This binder is a nanobody, and its target is CheY, the bacterial chemotaxis response regulator. Residues are numbered sequentially along each chain as shown.

Target, CheY: MTRILILDDDYLVRDMLERLMRRARYDVETAEDGAQALRLHRRHPVDLVITGILTPGEKGLGTLAEFRRSDPAVKIIAISGGGRIGPLSGMRAAALSGADRTFAKPVDTALLLAAVEELSAPPRLRSISSFENTPASQGR

Starting design, nanobody: QVQLVESGGGLVQVGGSLRLSCVVSGSDFGLSIIGWYRQAPGKRREMVADIIGGVLPEYAGSVKGRFTISRDNAKKTSYLQMNNVKPEDTGVYYCRLDFGSDYWGQGTQVTVSS

Backbone model:
Amino acid sequence: MTRILILDDDYLVRDMLERLMRRARYDVETAEDGAQALRLHRRHPVDLVITGILTPGEKGLGTLAEFRRSDPAVKIIAISGGGRIGPLSGMRAAALSGADRTFAKPVDTALLLAAVEELSAPPRLRSISSFENTPASQGR
Amino acid sequence: QVQLVESGGGLVQVGGSLRLSCVVSGSDFGLSIIGWYRQAPGKRREMVADIIGGVLPEYAGSVKGRFTISRDNAKKTSYLQMNNVKPEDTGVYYCRLDFGSDYWGQGTQVTVSS
């Protein structure tokens, strides 16, 4: 079962995202700040992080970058403030900091769930290298 | 200030159909859970259906396959389509919004006659 960590300092957003992901049958952990999120991930790694990026000030980008630096395999979805110039700027900053997907608030729930499902799929298997082949040496 | 207003209740014959509406004002409708509950005289209010984020519905076993919950985020409206109604569907139907706190409408009466 895919394990998801939801990081947002807004209790209502965190609670609603948790309930959405649990109804979608994911295993969910929540954190209200980046330090807690990083500790939870280190003790019991998650497969995917959904993190809020607050504007102004773009709070949360440092935590996102630390997740990416410390765990290249974890998938990261960033959610930025809604509507206007701010959300687009935050989405771009999150992508540059290592997010695999970015969303603006208000979150399109169907697109968010589709992204979680896509990022939770088994890792891409080797590309051409398995074809170029040494089948005997690969095991799995 | 959150307000919920139900409409669409009334008299319906067994096997018939009815659509209830709940208009929400004063709140962010996006990630909320919106649902429908019902209460027959002398009984507890029970869940009928709810939907989170507009995309993941859940239903009471007694209404699965007959009722459909949906919502229109632009109109801030939830719908309960009631098909193939039965006498036990009679009651006051309440709209509920869960957005950190519970908000309830005043209810709309549905009466199923044979």
């Amino acid at each position: 079962m895919t394990r998801i960590l939801i990081l947002d300092d807004d209790y209502l957003v965190r609670d609603m995202l948790e309930r959405l992901m649990r109804r979608a049958r994911y295993d969910v952990e929540t954190a209200e700040d980046g330090a807690q999120a990083l500790r939870l991930h280190r003790r019991h790694p998650v497969d995917l992080v959904i993190t809020g990026i607050l504007t102004p000030g773009e709070k949360g980008l440092g935590t996102l970058a630390e997740f990416r630096r410390s765990d290249p395999a974890v998938k990261i979805i960033a959610i930025s403030g809604g509507g206007r110039i701010g959300p687009l700027s935050g989405m771009r900053a999150a992508a540059l900091s290592g997010a695999d997907r970015t969303f603006a608030k208000p979150v399109d729930t169907a697109l968010l769930l589709a992204a979680v499902e896509e990022l939770s799929a088994p890792p891409r298997l080797r590309s051409i290298s398995s074809f170029e082949n040494t089948p005997a040496s690969q095991g799995r | 200030q959150v307000q919920l207003v139900e409409s669409g209740g009334g008299l319906v014959q067994v096997g018939g159909s009815l659509r209830l509406s709940c208009v929400v004002s004063g709140s962010d409708f996006g990630l909320s859970i919106i649902g429908w509950y019902r209460q027959a005289p002398g009984k507890r209010r029970e869940m009928v259906a709810d939907i989170i984020g507009g995309v993941l519905p859940e239903y009471a076993g007694s209404v699965k396959g007959r009722f459909t919950i949906s919502r229109d985020n632009a109109k801030k409206t939830s719908y309960l389509q009631m098909n193939n109604v039965k006498p036990e569907d009679t009651g006051v139907y309440y709209c509920r919004l869960d957005f950190g706190s519970d908000y309830w409408g005043q209810g709309t009466q549905v009466t199923v006659s044979s």

The nanobody sits against two helices of CheY and the loop leading into the second. The first helix offers Leu12, Met16, Leu17, Leu20 and Ala24, interspersed with the positive charges of Arg19 and Arg23. The second offers Thr109, Ala110 and Leu113. On the binder, CDR1 places Leu31 on target Met16 and Leu17, and Ile33 on Arg19. CDR2 does most of the work: Ile52 and Leu56 cover the greasy side of the first helix, Val55 rests on Ala110, Gly53 makes a backbone hydrogen bond to Thr109, and Asp50 and Glu58 form salt bridges with Arg23. In CDR3, Asp98 forms a salt bridge with Arg19.

Every structure and verdict here is computed: a prediction model's scoring of the interface settles each one, and no assay has tested any of them. Each candidate is compared with the parent, meaning the best design so far.

How does G30T/D98E, one change in CDR1 and one in CDR3, alter the way the binder recognises CheY?

Prediction: Recognition improves, and this candidate becomes the parent. Glu98 keeps the salt bridge to target Arg19 that Asp98 made. Thr30 only grazes Val107 and Thr109, where Gly30 had no steady contact. Nearby, Phe99 now rests on Leu12 and Met16, and Val55 reaches Leu113. The added greasy contact probably helps, but the two changes come together, so neither can be credited alone.

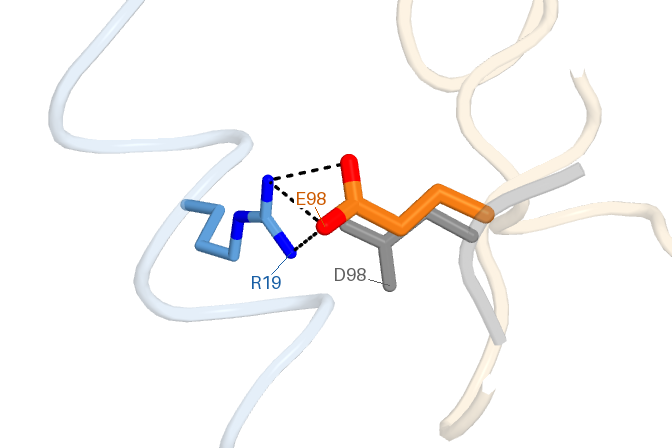
Close-up of D98E, with the old side chain in gray, the new one in orange and target residue Arg19 in blue. The close-ups each come from a single predicted structure, whose polar contacts are dashed; the text goes by what most predictions agree on, which may be fewer bonds.

Does I33F, a swap of one greasy CDR1 side chain for a larger aromatic one, make the binder stick better to CheY?

Prediction: No, it makes binding worse, and the parent stays. In the parent, Ile33 sits firmly against target Met16. Phe33 makes only light contact with Met16, Arg19 and Arg23. The likely reason is size: the bulkier ring does not settle into the space that isoleucine fills.

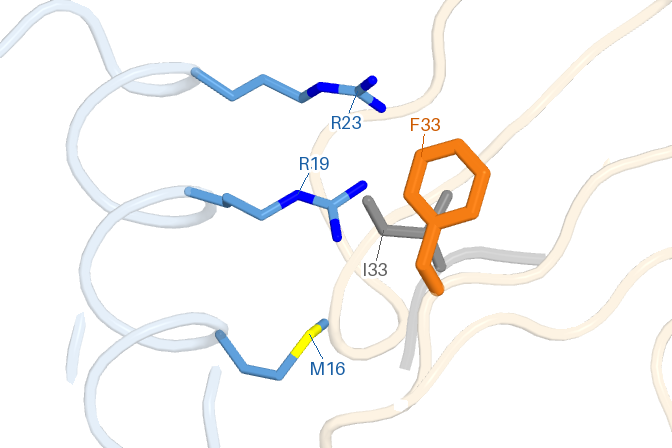
Close-up of I33F beside target residues Met16, Arg19 and Arg23.

What verdict would you give T30V/G53W, which puts a greasy side chain in CDR1 and a large aromatic one at a CDR2 glycine?

Prediction: Strongly unfavourable; binding drops a long way, and the parent stays. Thr30 touches target Val107 and Thr109 only lightly, while Gly53 gives a backbone hydrogen bond to Thr109. For the variant, the model finds no placement it trusts, so there are no new contacts to read. Tryptophan's bulk at a glycine that lies close to the target is a plausible cause, though the pair leaves the share of each change open.

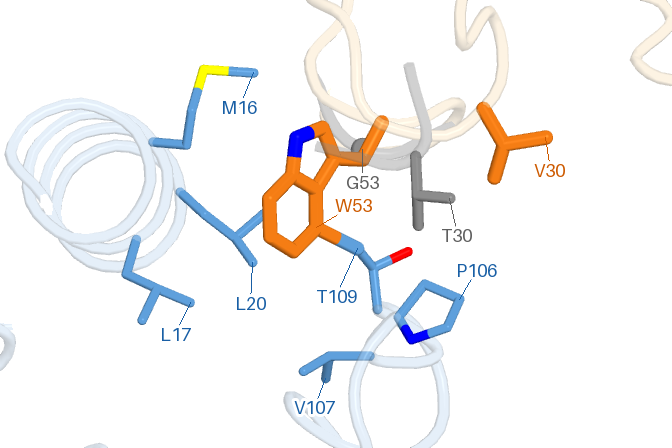
Close-up of G53W and T30V near target residues Met16, Leu17, Leu20, Pro106, Val107 and Thr109.

Does binding survive I52M, which trades a branched side chain in the middle of CDR2 for a longer, flexible one?

Prediction: No, it weakens greatly, and the parent stays. Met52 keeps the contacts Ile52 makes with target Arg19, Leu20 and Arg23, and adds Met16. Asp50 even gains a backbone hydrogen bond to Arg23. However, Val55 loses its hold on Ala110 and Leu113. That loss on the second helix may be part of the cost, but the contacts do not fully explain so large a fall.

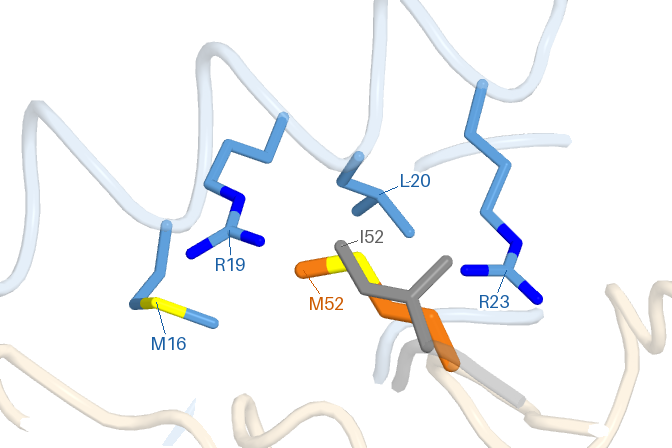
Close-up of I52M with target residues Met16, Arg19, Leu20 and Arg23.

How does L31F/E58G, a larger ring in CDR1 plus the removal of a charged side chain at the end of CDR2, alter recognition of CheY?

Prediction: Recognition worsens severely, and the parent stays. Leu31 rests on target Met16 and Val107, while Glu58 lies along Arg23 and forms salt bridges with Arg23 and Arg25. The variant's pose is too uncertain to show what replaces them. Gly58 has no side chain to cover Arg23, which probably hurts, but the effect of Phe31 cannot be separated from it.

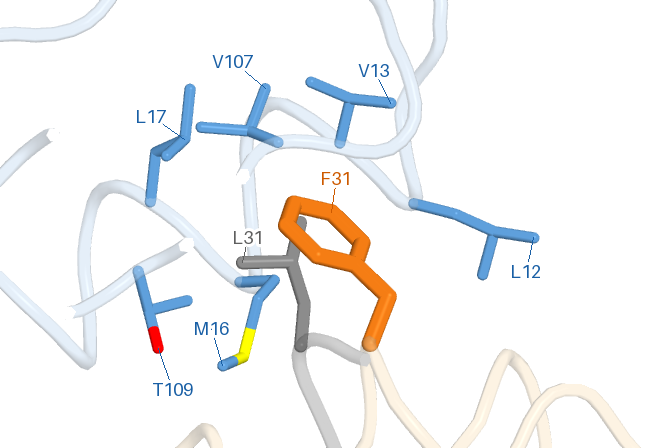
Close-up of L31F near target residues Leu12, Val13, Met16, Leu17, Val107 and Thr109.

Does S32N/I52T, with one polar residue replacing another in CDR1 and a small polar one replacing isoleucine in CDR2, make the binder stick better?

Prediction: No, it makes binding much worse, and the parent stays. Ser32 has only a slight contact with target Met16, whereas Ile52 is wedged among Arg19, Leu20 and Arg23. The model cannot place the variant reliably. Threonine is less greasy than isoleucine, which plausibly weakens the hold on Leu20, though Asn32 may also contribute.

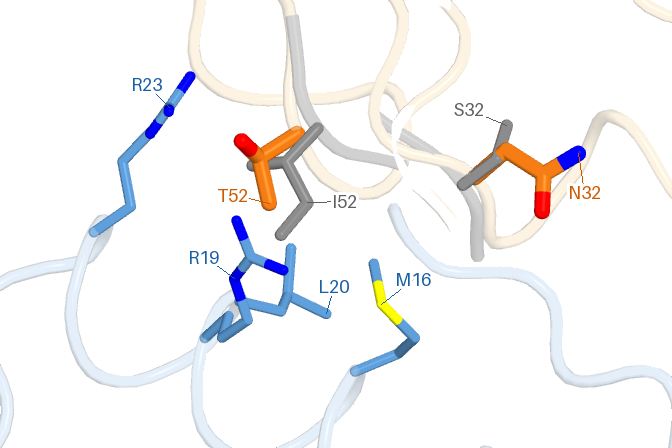
Close-up of I52T and S32N, laid onto the earlier design's pose, with target residues Met16, Arg19, Leu20 and Arg23.

What verdict would you give D50Y/I52W, which brings two large aromatic side chains into CDR2?

Prediction: Strongly unfavourable; binding falls sharply, and the parent stays. Asp50 holds target Arg23 through a salt bridge, and Ile52 packs beside it. Tyr50 carries no negative charge to keep that salt bridge, and Trp52 is much bulkier than isoleucine. Either could do the damage; the model offers no dependable pose to choose between them.

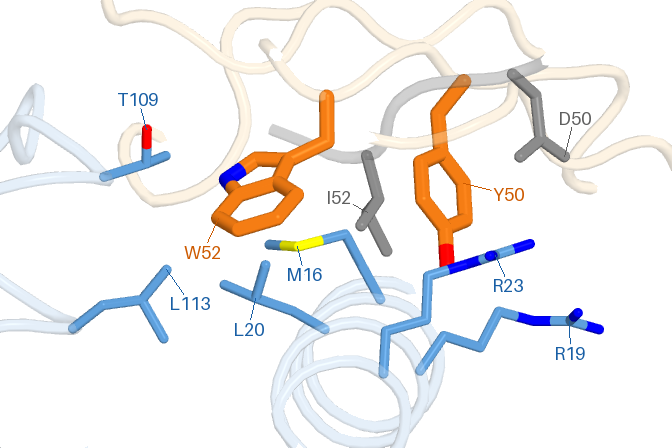
Close-up of I52W and D50Y around target residues Met16, Arg19, Leu20, Arg23, Thr109 and Leu113.

Does binding survive I33R, which puts a long, positively charged side chain in CDR1?

Prediction: No, it weakens greatly, and the parent stays. Ile33 gives target Met16 a greasy partner. Arg33 would bring a positive charge to a patch that already holds Arg19 and Arg23, so repulsion is the likely problem. No trustworthy arrangement of the variant emerges to confirm it.

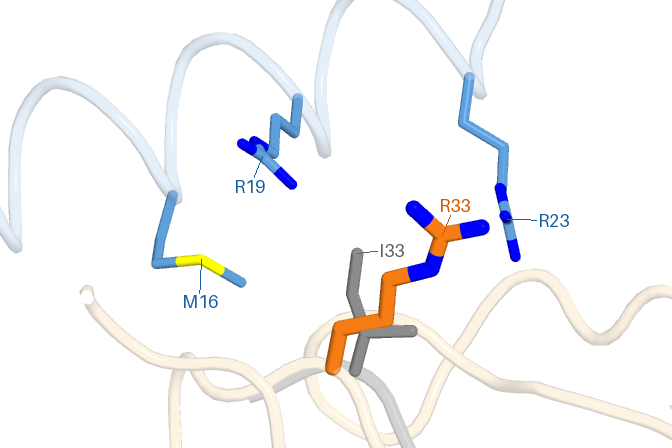
Close-up of I33R with target residues Met16, Arg19 and Arg23.

How does E58R, a reversal of charge at the end of CDR2, alter the way the binder recognises CheY?

Prediction: Recognition improves, and this candidate becomes the parent. This is surprising on charge alone. Glu58 forms salt bridges with target Arg23 and Arg25; Arg58 gives these up and places a like charge close to Arg23. It does still lie against Arg23, so the side-chain cover remains. The contacts do not explain the gain.

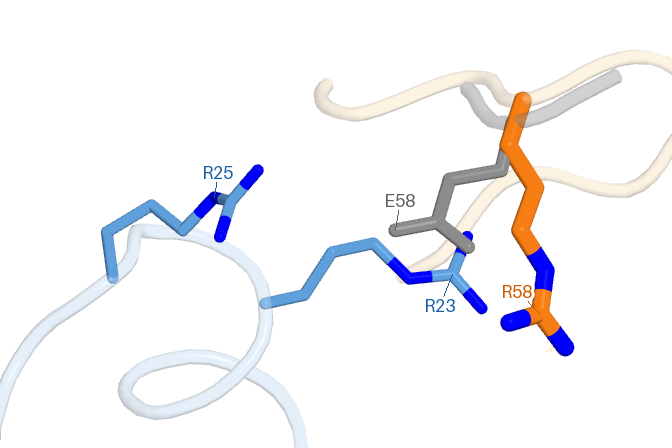
Close-up of E58R beside target residues Arg23 and Arg25.

Does I52W, the large aromatic side chain in mid-CDR2 with Asp50 left in place, make the binder stick better?

Prediction: No, it makes binding much worse, and the parent stays. Ile52 again starts out packed on target Arg19, Leu20 and Arg23, and the model reaches no firm pose once tryptophan replaces it. Bulk is the likely fault. Since this change is harmful alone, the earlier pairing with D50Y says little about position 50.

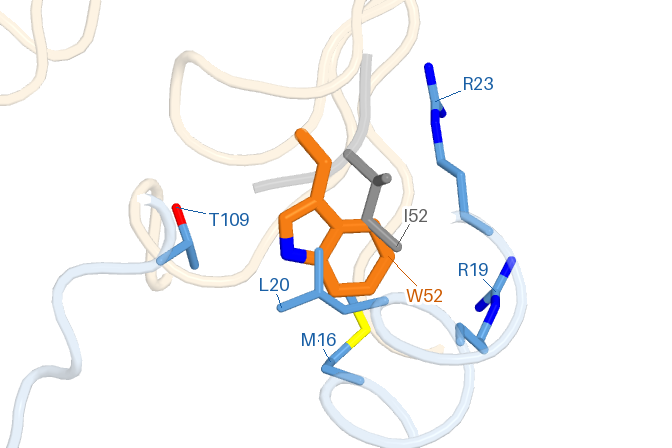
Close-up of I52W among target residues Met16, Arg19, Leu20, Arg23 and Thr109.

What verdict would you give G54N/E98Y, a polar side chain at a CDR2 glycine and an aromatic one in place of a CDR3 acid?

Prediction: Favourable; binding goes up, and this candidate becomes the parent. Gly54 had no steady contact. Asn54 makes a backbone hydrogen bond to target Thr109, while its side chain bonds to Thr109 and to the backbone of Ala110. Tyr98 gives up the salt bridge to Arg19 but forms hydrogen bonds with Asp15 and Arg19 and packs on Met16 and Arg19. Val55 gains Thr109, and Gly53 loses its backbone bond there. The richer mix of polar and greasy contact plausibly drives the gain, with credit shared between the two changes.

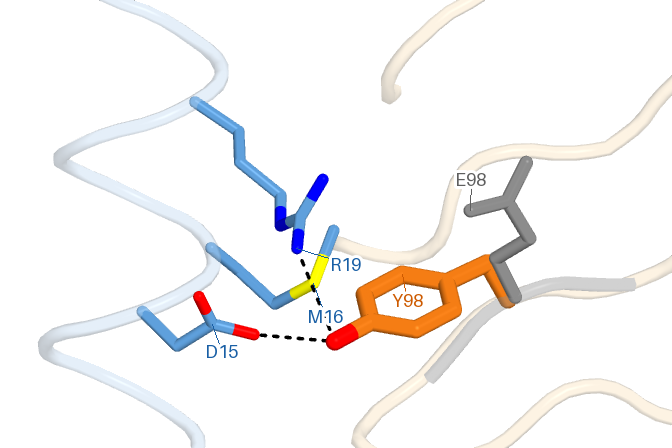
Close-up of E98Y with target residues Asp15, Met16 and Arg19.

Does binding survive F99Y, which adds one hydroxyl to a CDR3 ring?

Prediction: Yes, it stays about the same, so the parent is kept. Phe99 rests on target Leu12 and Met16, and Tyr99 does likewise. The ring appears to matter here, while the hydroxyl finds no new partner.

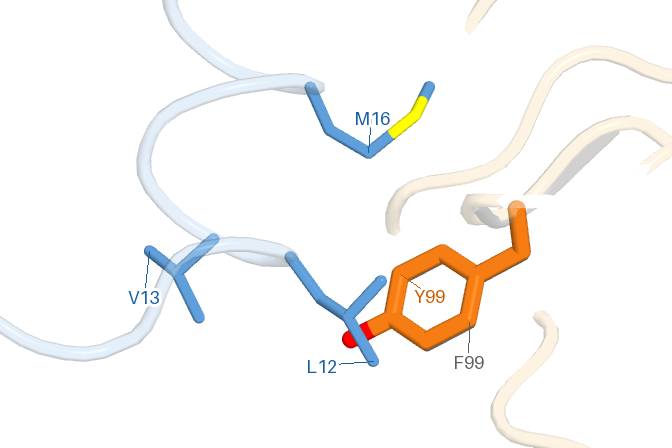
Close-up of F99Y against target residues Leu12, Val13 and Met16.

How does L31Y/Y98R, an aromatic side chain in CDR1 and a basic one in CDR3, alter recognition of CheY?

Prediction: Recognition worsens severely, and the parent stays. Tyr31 does well on paper: it packs on target Met16, Pro106 and Val107, and its side chain bonds to the backbone of Val107, though Leu31's contact with Leu17 goes. Arg98 loses Tyr98's bonds to Asp15 and Arg19 and sits near Arg19 with the same charge. Ile33 and Phe99 also lose Met16. Charge repulsion at position 98 is the likelier cause, but the pair does not prove it.

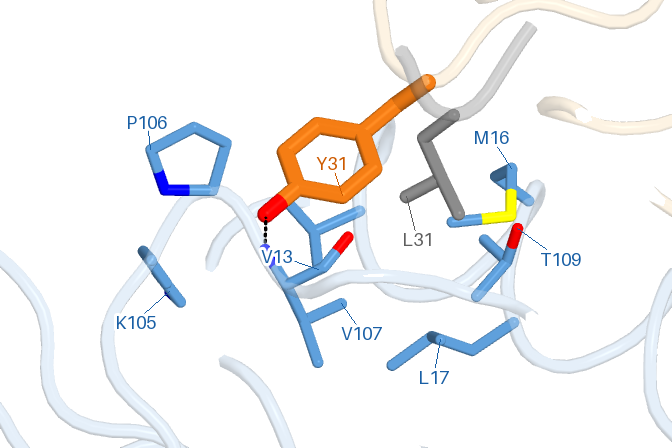
Close-up of L31Y near target residues Val13, Met16, Leu17, Lys105, Pro106, Val107 and Thr109.

Does G53R, a long charged side chain at a CDR2 glycine, make the binder stick better?

Prediction: No, it makes binding much worse, and the parent stays. Gly53 now only brushes target Thr109, yet it lies close to the surface. The model cannot settle on a pose with Arg53. The likely reason is lack of room for a large side chain.

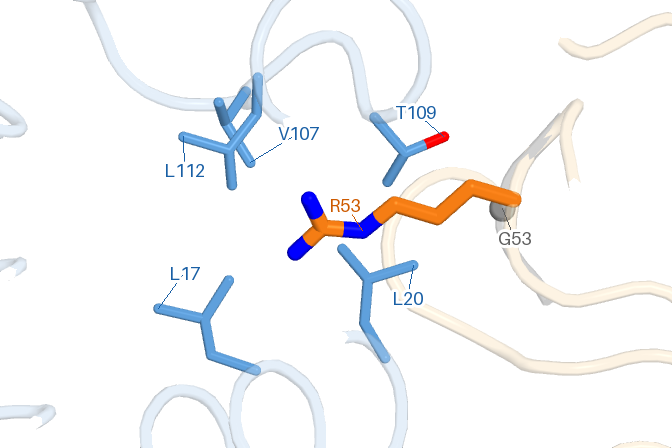
Close-up of G53R, laid onto the earlier design's pose, with target residues Leu17, Leu20, Val107, Thr109 and Leu112.

What verdict would you give L31A/Y98K, which trims a greasy CDR1 side chain and puts a lysine in CDR3?

Prediction: Strongly unfavourable; binding drops far, and the parent stays. Leu31 covers target Met16 and Leu17, and alanine is too small to cover as much. Lys98 lacks Tyr98's ring and brings positive charge towards Arg19. Both probably cost something, but no reliable pose shows how much each does.

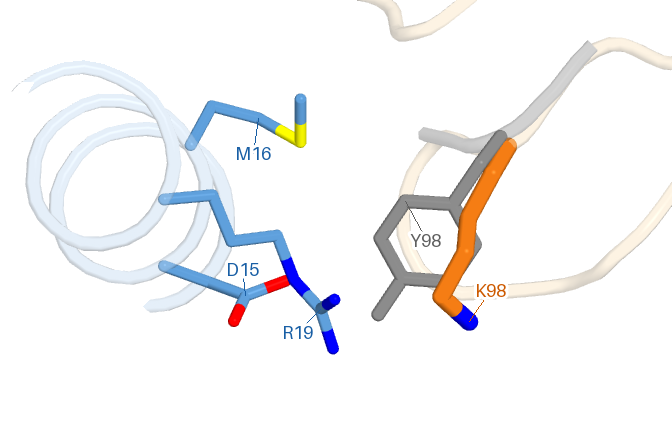
Close-up of Y98K, laid onto the earlier design's pose, with target residues Asp15, Met16 and Arg19.

Does binding survive Y98R/G100I, a basic side chain and a branched greasy one close together in CDR3?

Prediction: No, it weakens greatly, and the parent stays. Tyr98 bonds to target Asp15 and Arg19 and packs on Met16, while Gly100 just grazes Leu12 and Asp15. The variant yields no clear pose. Positive charge facing Arg19 is again a likely fault, and Ile100 may add crowding.

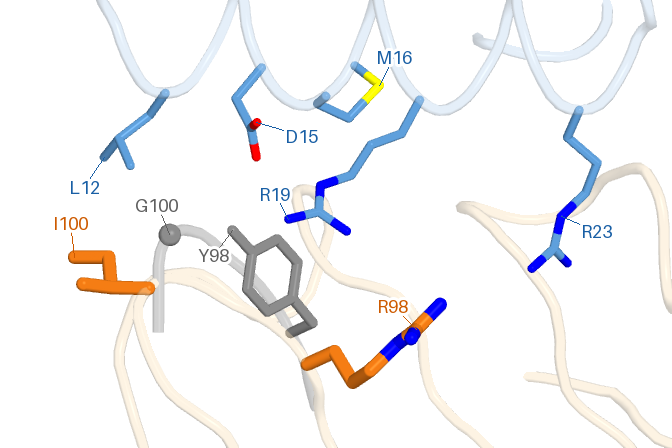
Close-up of Y98R and G100I around target residues Leu12, Asp15, Met16, Arg19 and Arg23.

The overall best is therefore the G54N/E98Y candidate, which also carries G30T and E58R from earlier rounds. It is predicted to be far better than the starting design, with a confidently modelled interface.

Final design: QVQLVESGGGLVQVGGSLRLSCVVSGSDFTLSIIGWYRQAPGKRREMVADIIGNVLPRYAGSVKGRFTISRDNAKKTSYLQMNNVKPEDTGVYYCRLYFGSDYWGQGTQVTVSS

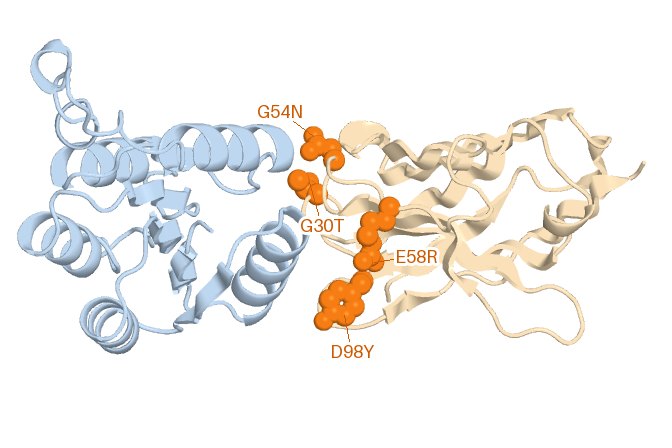
The whole final complex, with CheY in pale blue, the nanobody in pale orange and the side chains that differ from the start as orange spheres.

What does this face of CheY want from a binder? The predictions favor a greasy centre that fits closely. Ile52 is the clearest case: methionine and tryptophan each fail there alone, and threonine fails in a pair. Ile33 should also stay, since a larger ring is worse and a positive charge far worse. Leu31 looks worth keeping against Met16 and Leu17, but phenylalanine, tyrosine and alanine were tried there only alongside other changes. At position 99 an aromatic ring serves, with or without a hydroxyl.

Around that centre, the predictions favor polar groups that match their partners. Asn54 suits Thr109 and the backbone of Ala110, and Tyr98 suits Asp15, Met16 and Arg19, though the two arrived together. Arginine or lysine at 98 is best avoided near Arg19, with the caution that neither was tested alone. Asp50 keeps a sensible salt bridge with Arg23, but its own importance is unresolved. Position 58 warns against trusting charge rules too far: arginine is predicted to beat glutamate there, even beside Arg23. Finally, Gly53 is best left small, as arginine fails there alone and tryptophan fails in a pair.